Side-chain preferences of a nanobody modelled against FlgD

A phenylalanine on a β-strand, just beyond an acidic loop, was the landmark of the site studied here on FlgD, the basal-body rod modification protein of Betaproteobacteria. All structures and outcomes described below were predicted by a model, and none came from experiment.

The target sequence was: MSTVNSATSSEVINNLQKTSSSGSPKAMEMGTQSSFLRLLTEQLKNQDPLSPMDNAQMTSQLAQISTVDGLGKLNTTLSTLLESSQSGEAMQAAALVGKGVMVSGNGLSLSSGKAYGGFELTSPADKVSVTIKDSNGLEVRTLELGDYDAGVFNFAWDGLTNNGSKAVDGSYSLSVKATRGDTSLSPTALQLGSVNSVLRTSAGSVSIDVGGGKLVTLSDIKQIL

The starting nanobody was: QVQLVESGGGMVQPGGSLRLSCAASGFTFSDADMSWVRRAPGKGPEWVSTILGFGDTTYYADSVKGRFTISRDNAKNTLYLQMNSLKPEDTALYYCARRRPNGGPGKGYDHWGQGTQVTVSS

The predicted pose of the binder on its target:
Amino acid sequence: MSTVNSATSSEVINNLQKTSSSGSPKAMEMGTQSSFLRLLTEQLKNQDPLSPMDNAQMTSQLAQISTVDGLGKLNTTLSTLLESSQSGEAMQAAALVGKGVMVSGNGLSLSSGKAYGGFELTSPADKVSVTIKDSNGLEVRTLELGDYDAGVFNFAWDGLTNNGSKAVDGSYSLSVKATRGDTSLSPTALQLGSVNSVLRTSAGSVSIDVGGGKLVTLSDIKQIL
Amino acid sequence: QVQLVESGGGMVQPGGSLRLSCAASGFTFSDADMSWVRRAPGKGPEWVSTILGFGDTTYYADSVKGRFTISRDNAKNTLYLQMNSLKPEDTALYYCARRRPNGGPGKGYDHWGQGTQVTVSS
């Protein structure tokens, strides 16, 4: 059972699986810990930096979540202090699991005749174009996208080459050019990722697996799809 | 019904400061990219600043960078623009605008406030 579902949606996602126990360890904790990360965000929203009442509430919530043995509790003490300071970030990251995101990168995956990418502009542009290249670096398509203000934008490629032929599904790369009058701008290419999981680094910070072996932080995510 | 209501404008001397607010209602504010756009007397709209819905990434026009700070409070559904070191050329009607979700080219805003006047004069 999850300790989950206090305020409906936030409780569903608010459980720590590195749980403490008041008694003997239970053999199921491995699967429970994995589920707990997806569910635990329902509990951590309330990690207010206020005084001992918050600590007592946190200790009570840990007791509700866990029947883990006493050995787990000693390690959890340090993790609890760290997670209290990072609970909002972990909750935000956990909510992204299963969603598409845009992160810096020039990868473009054509699947079933469609590909999605993006770009970031730090200043307005009069003309934006995207060049799509195959794995050998040869141009396959150029998309003329028009003018934009500063911001984060996405685009779709219908898989057609400049000649109107269908490109083969697979990996491509994108490059973005933008100009404002006669001035060349430096747009940042964005690539589509799928959030598979949330990881903790050895330093305790939150890292997000966006597929293809790529790990990012929350600040590296430019758009949620 | 989407509503955007600006406030905080007024008269100030050069070098002064103002903070503009934009109260938003009728939509999920935290999901939206929001912008400030200004219109000086006799001129067309000029983009000032944007803050994204996710991650609160901010962008500024060169003319205001370093002097203006855009921010948002998603709990209060409020967009802010802190304007420091104001200059006479900052005199304009300032609008809060919601950016249309990405679905086409250009500078689409689908909703605007009525604007708040900022006047910088000695």

Residues were numbered sequentially along each chain, without an antibody scheme. In the starting complex, the binder's framework residue W47 rested on target P124 and A150. From CDR2, L52 met target V152, F54 lay against target I221 and I224, and Y59 hydrogen-bonded to target E120. From CDR3, R99 leaned on the target's phenylalanine, F153, while G106, K107 and Y109 engaged the acidic loop at target D147 and D149. Each candidate was made by mutating the best binder so far, the incumbent, and was compared with it.

The CDR3 mutation G103F was expected to enhance affinity. The glycine had made no steady contact, whereas the phenylalanine packed against target M102, Y116, N154, F155 and L225, and its backbone hydrogen-bonded to that of target A156. Covering this largely nonpolar patch probably supplied the gain. The pose also shifted: binder R99 lost a hydrogen bond to the backbone of target A150, binder G106 exchanged its backbone hydrogen bond with target D147 for one with Y148, and binder K107 gained a salt bridge to D147. This candidate became the incumbent.

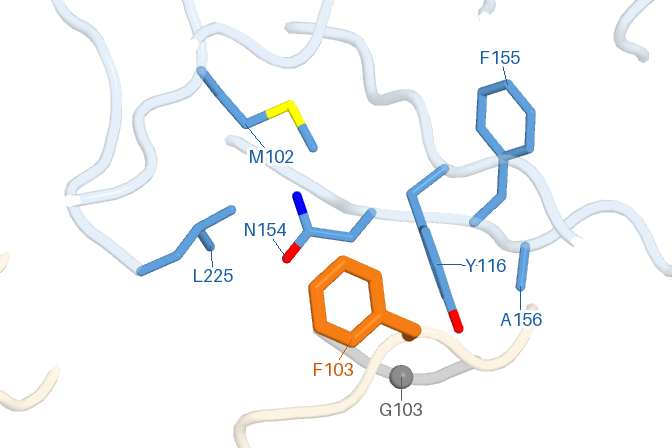
G103F is shown with target M102, Y116, N154, F155 and L225, the old residue in gray, the new in orange and the target's residues in blue. These views use one predicted model apiece and draw its polar contacts as dashes; the text follows the consensus of the predictions, so the two can differ.

R99V/G106K, both in CDR3, was expected to reduce affinity greatly. The arginine had lain on target F153 and the glycine backbone had bonded to target Y148, but the variant could not be placed with confidence. Valine may have been too short, or lysine may have crowded the loop; the pairing left these possibilities unresolved.

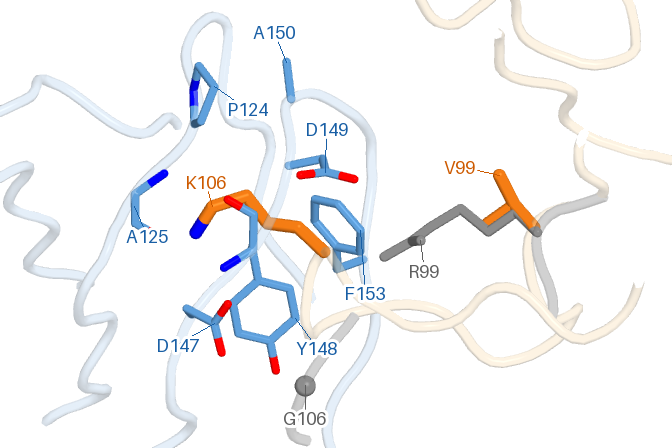
R99V/G106K is laid onto the earlier pose near target D147, Y148, D149 and F153.

A large reduction in affinity was predicted for F54D in CDR2. The ring had sat among target L218, I221 and I224, and no reliable pose emerged with aspartate. A carboxylate is costly to remove from water, and these aliphatic side chains presumably offered nothing in return.

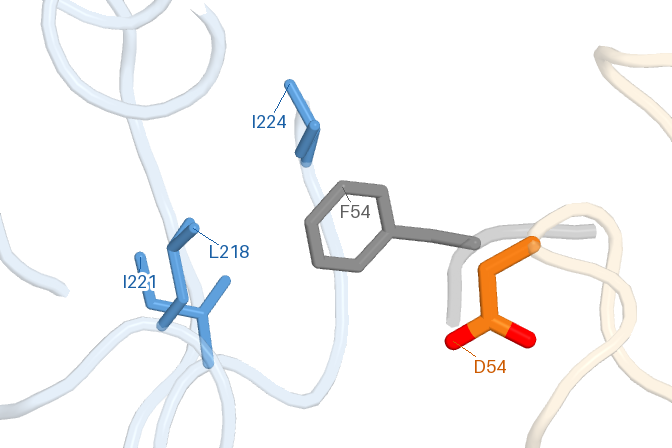
F54D is laid onto the earlier pose beside target L218, I221 and I224.

With R99E, affinity was expected to fall sharply. The arginine's contact with target F153 gave way to an uncertain binding mode. Glutamate lacks the flat, cationic guanidinium group that suits an aromatic face, and its negative charge may have been a further liability near the acidic loop.

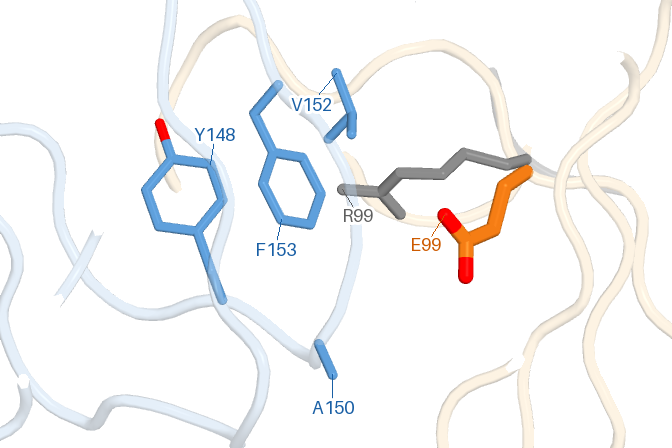
R99E is overlaid on the earlier pose with target Y148, A150, V152 and F153.

L52I/F103V, spanning CDR2 and CDR3, was expected to reduce affinity severely. The leucine had touched target V152 and the phenylalanine had covered the patch around target Y116, while the variant had no dependable placement. Both replacements were hydrophobic but β-branched, suggesting that shape or reach mattered, although neither could be blamed alone.

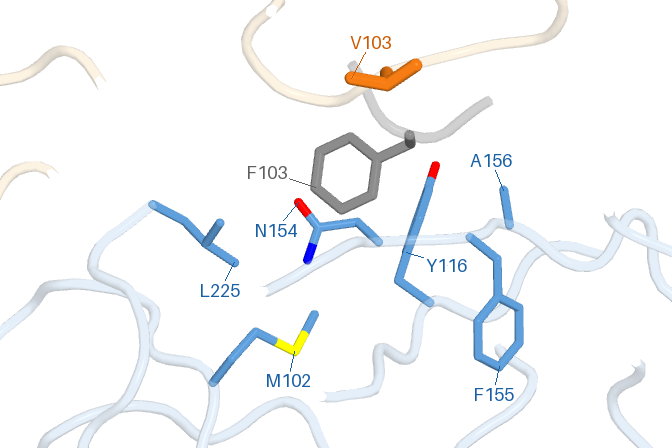
F103V is overlaid on the earlier pose with target M102, Y116, F155 and L225.

For Y59F/Y109F, the prediction was much lower affinity. The tyrosines had hydrogen-bonded to target E120 and D149, respectively, and the complex became poorly defined once their hydroxyls were removed. Since both rings remained, at least one hydroxyl appeared important.

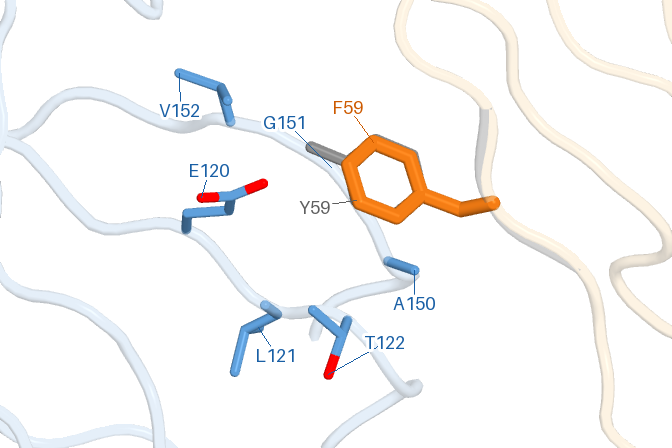
Y59F is laid onto the earlier pose near target E120, T122, A150 and G151.

The CDR2 mutation L52D was expected to reduce affinity substantially. Leucine had made a nonpolar contact with target V152, and the model found no convincing arrangement for the aspartate variant. A charge was probably poorly accommodated against the valine.

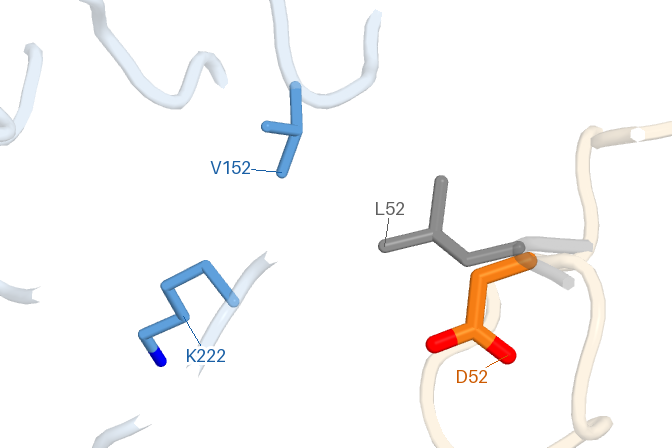
L52D is laid onto the earlier pose beside target V152 and K222.

R99S/P105V in CDR3 brought a steep drop in predicted affinity. The arginine had rested on target F153, while the proline had only grazed target L145 and Y148; where their replacements lay was uncertain. Loss of the long cationic side chain, of proline's backbone restraint, or of both could have been responsible.

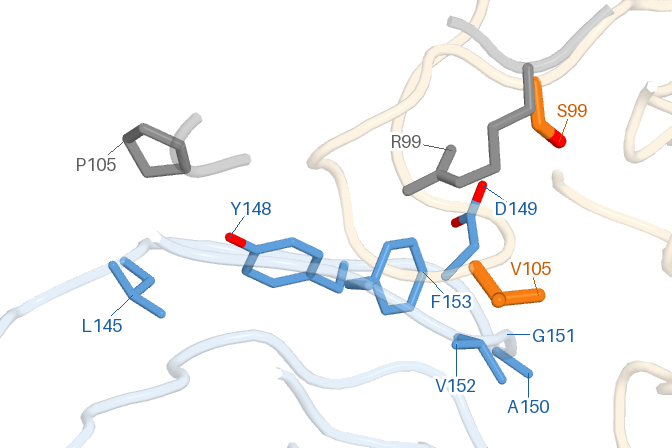
R99S/P105V is overlaid on the earlier pose with target L145, Y148 and F153.

D33K, a charge reversal in CDR1, was expected to reduce affinity greatly. The aspartate had scarcely reached target V152, yet the lysine variant lacked a trustworthy pose. So slight a contact did not explain the result.

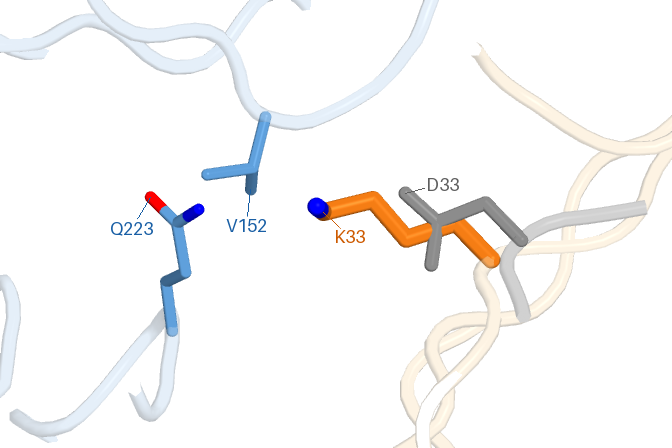
D33K is shown with target V152 and Q223.

R99F was predicted to leave affinity far below that of the incumbent. An aromatic ring might in principle have replaced the arginine against target F153, but no well-defined complex was obtained. A flat side chain alone was apparently insufficient.

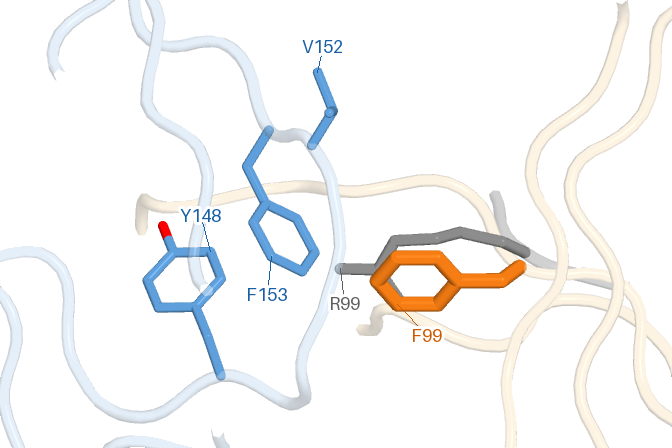
R99F is laid onto the earlier pose near target Y148, V152 and F153.

For R99L, a large loss of affinity was also expected. Leucine offered nonpolar surface where arginine had met target F153, yet the binder's position was unresolved. Together with the other substitutions here, this suggested a need for arginine's reach, its positive charge, or both.

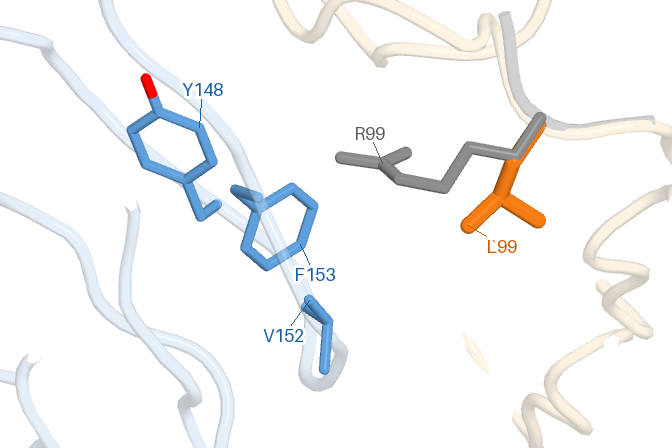
R99L is overlaid on the earlier pose with target Y148, V152 and F153.

Y59A in CDR2 was expected to reduce affinity by a wide margin. Besides hydrogen-bonding to target E120, the tyrosine had lain across that residue and target T122, A150 and G151. Alanine could supply neither the hydroxyl nor the broad ring, which probably explained why no clear binding mode remained.

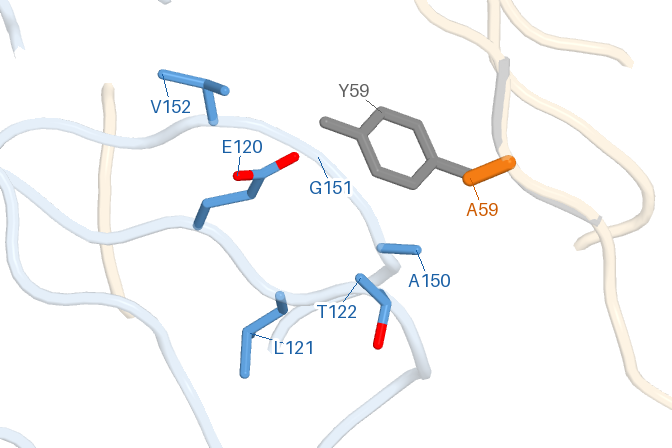
Y59A is laid onto the earlier pose near target E120, T122, A150 and G151.

The CDR3 mutation Y109R was expected to reduce affinity sharply. Tyrosine had hydrogen-bonded to target D149, and although arginine can pair with aspartate, the variant could not be reliably positioned. The placement of a hydroxyl on a rigid ring may have mattered more than complementary charge.

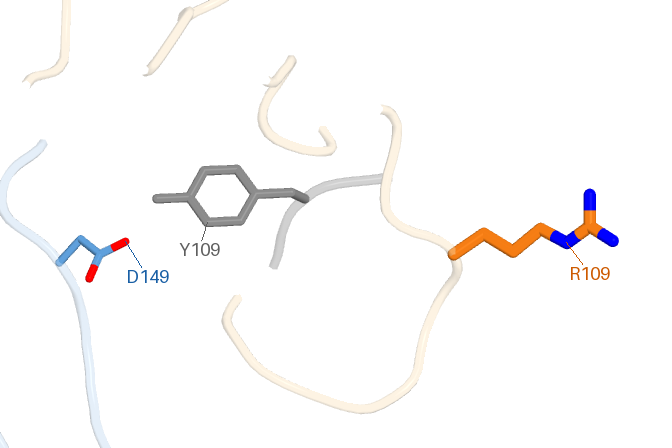
Y109R is overlaid on the earlier pose beside target D149.

N102P in CDR3 was expected to enhance affinity greatly. The asparagine had only brushed target N154, whereas the proline settled against target Q223 and L225. As the pose shifted, binder K107 gained a hydrogen bond to the backbone of target L145, and binder G106 lost its bond to target Y148. The proline ring may have both added nonpolar contact and steadied the loop beside binder F103. This candidate, carrying G103F and N102P, became the incumbent.

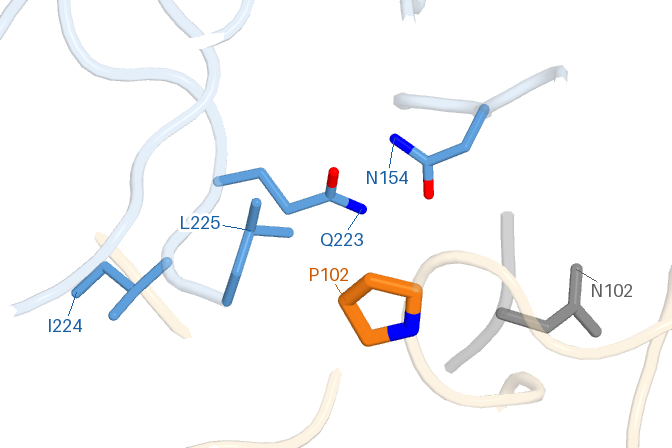
N102P is shown on the new pose with target N154, Q223, I224 and L225.

With Y109F/D110K in CDR3, expected affinity fell far below the incumbent's, and the pose became uncertain. Phenylalanine lacked the hydroxyl that had bonded to target D149, while the aspartate had made no lasting target contact. The lost hydrogen bond was a plausible cause, but its effect could not be separated from that of the charge reversal.

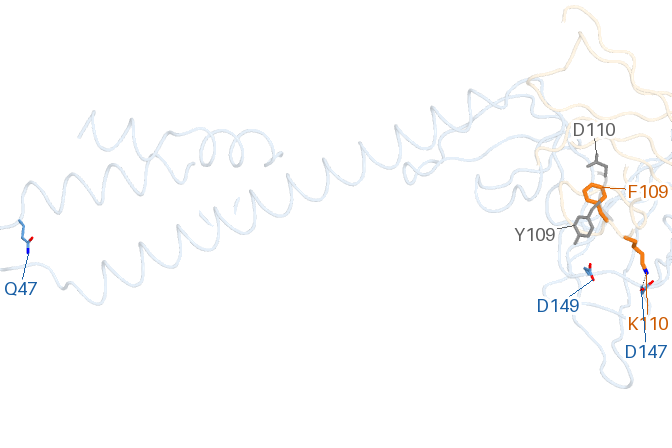
Y109F/D110K is shown with target Q47, D147 and D149.

G53A in CDR2 was expected to leave affinity essentially unchanged. Neither glycine nor alanine touched the target consistently, so the added methyl group seemed to be tolerated without contributing. The mutation was not carried forward.

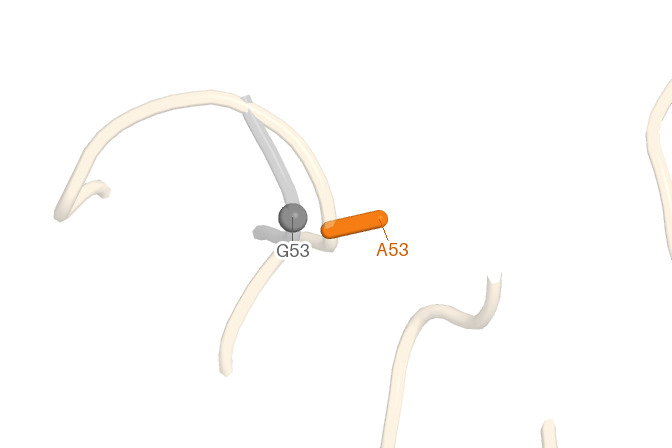
G53A is shown with no target residue close enough to be drawn.

R100P/G104S in CDR3 was expected to enhance affinity. Neither position held a steady target contact before or after, so the contacts did not explain the gain. Both mutations restricted backbone freedom and might have favored the loop's bound shape, but neither was tested alone. Both were retained.

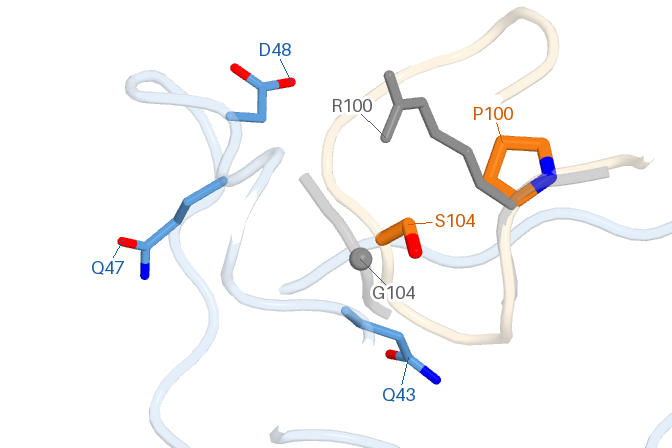
R100P/G104S is shown with target Q43, Q47 and D48.

The best design overall thus carried R100P/N102P/G103F/G104S, with a confidently modelled interface and a predicted affinity far above that of the starting nanobody. Its sequence was: QVQLVESGGGMVQPGGSLRLSCAASGFTFSDADMSWVRRAPGKGPEWVSTILGFGDTTYYADSVKGRFTISRDNAKNTLYLQMNSLKPEDTALYYCARRPPPFSPGKGYDHWGQGTQVTVSS

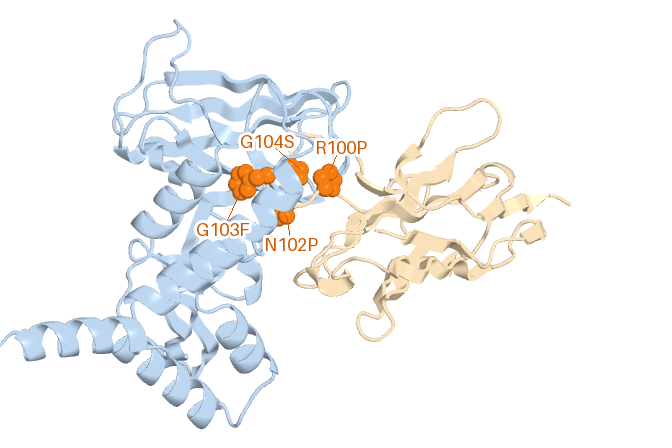
The final complex is shown with the target in pale blue, the binder in pale orange and the side chains of R100P/N102P/G103F/G104S as orange spheres.

Taken together, the predictions favored a binder that covered the target's nonpolar patches and met its acidic residues with well-placed donors. In CDR3, this meant a phenylalanine at 103 against target M102, Y116 and L225, a proline at 102 against target Q223 and L225, and an arginine at 99 on target F153, with further benefit from P100 and S104 as a pair. In CDR2, it meant hydrophobic side chains, with L52 on target V152 and F54 among target L96, L218, I221 and I224. Tyrosines were preferred at 59 and 109 for target E120 and D149. Binder W47 and the salt bridges from binder K107 and D62 to target D147 and R180 completed the final interface, although these positions were never varied. The predictions disfavored aspartate at 52 or 54, lysine at 33, and every candidate that replaced R99, Y59 or Y109.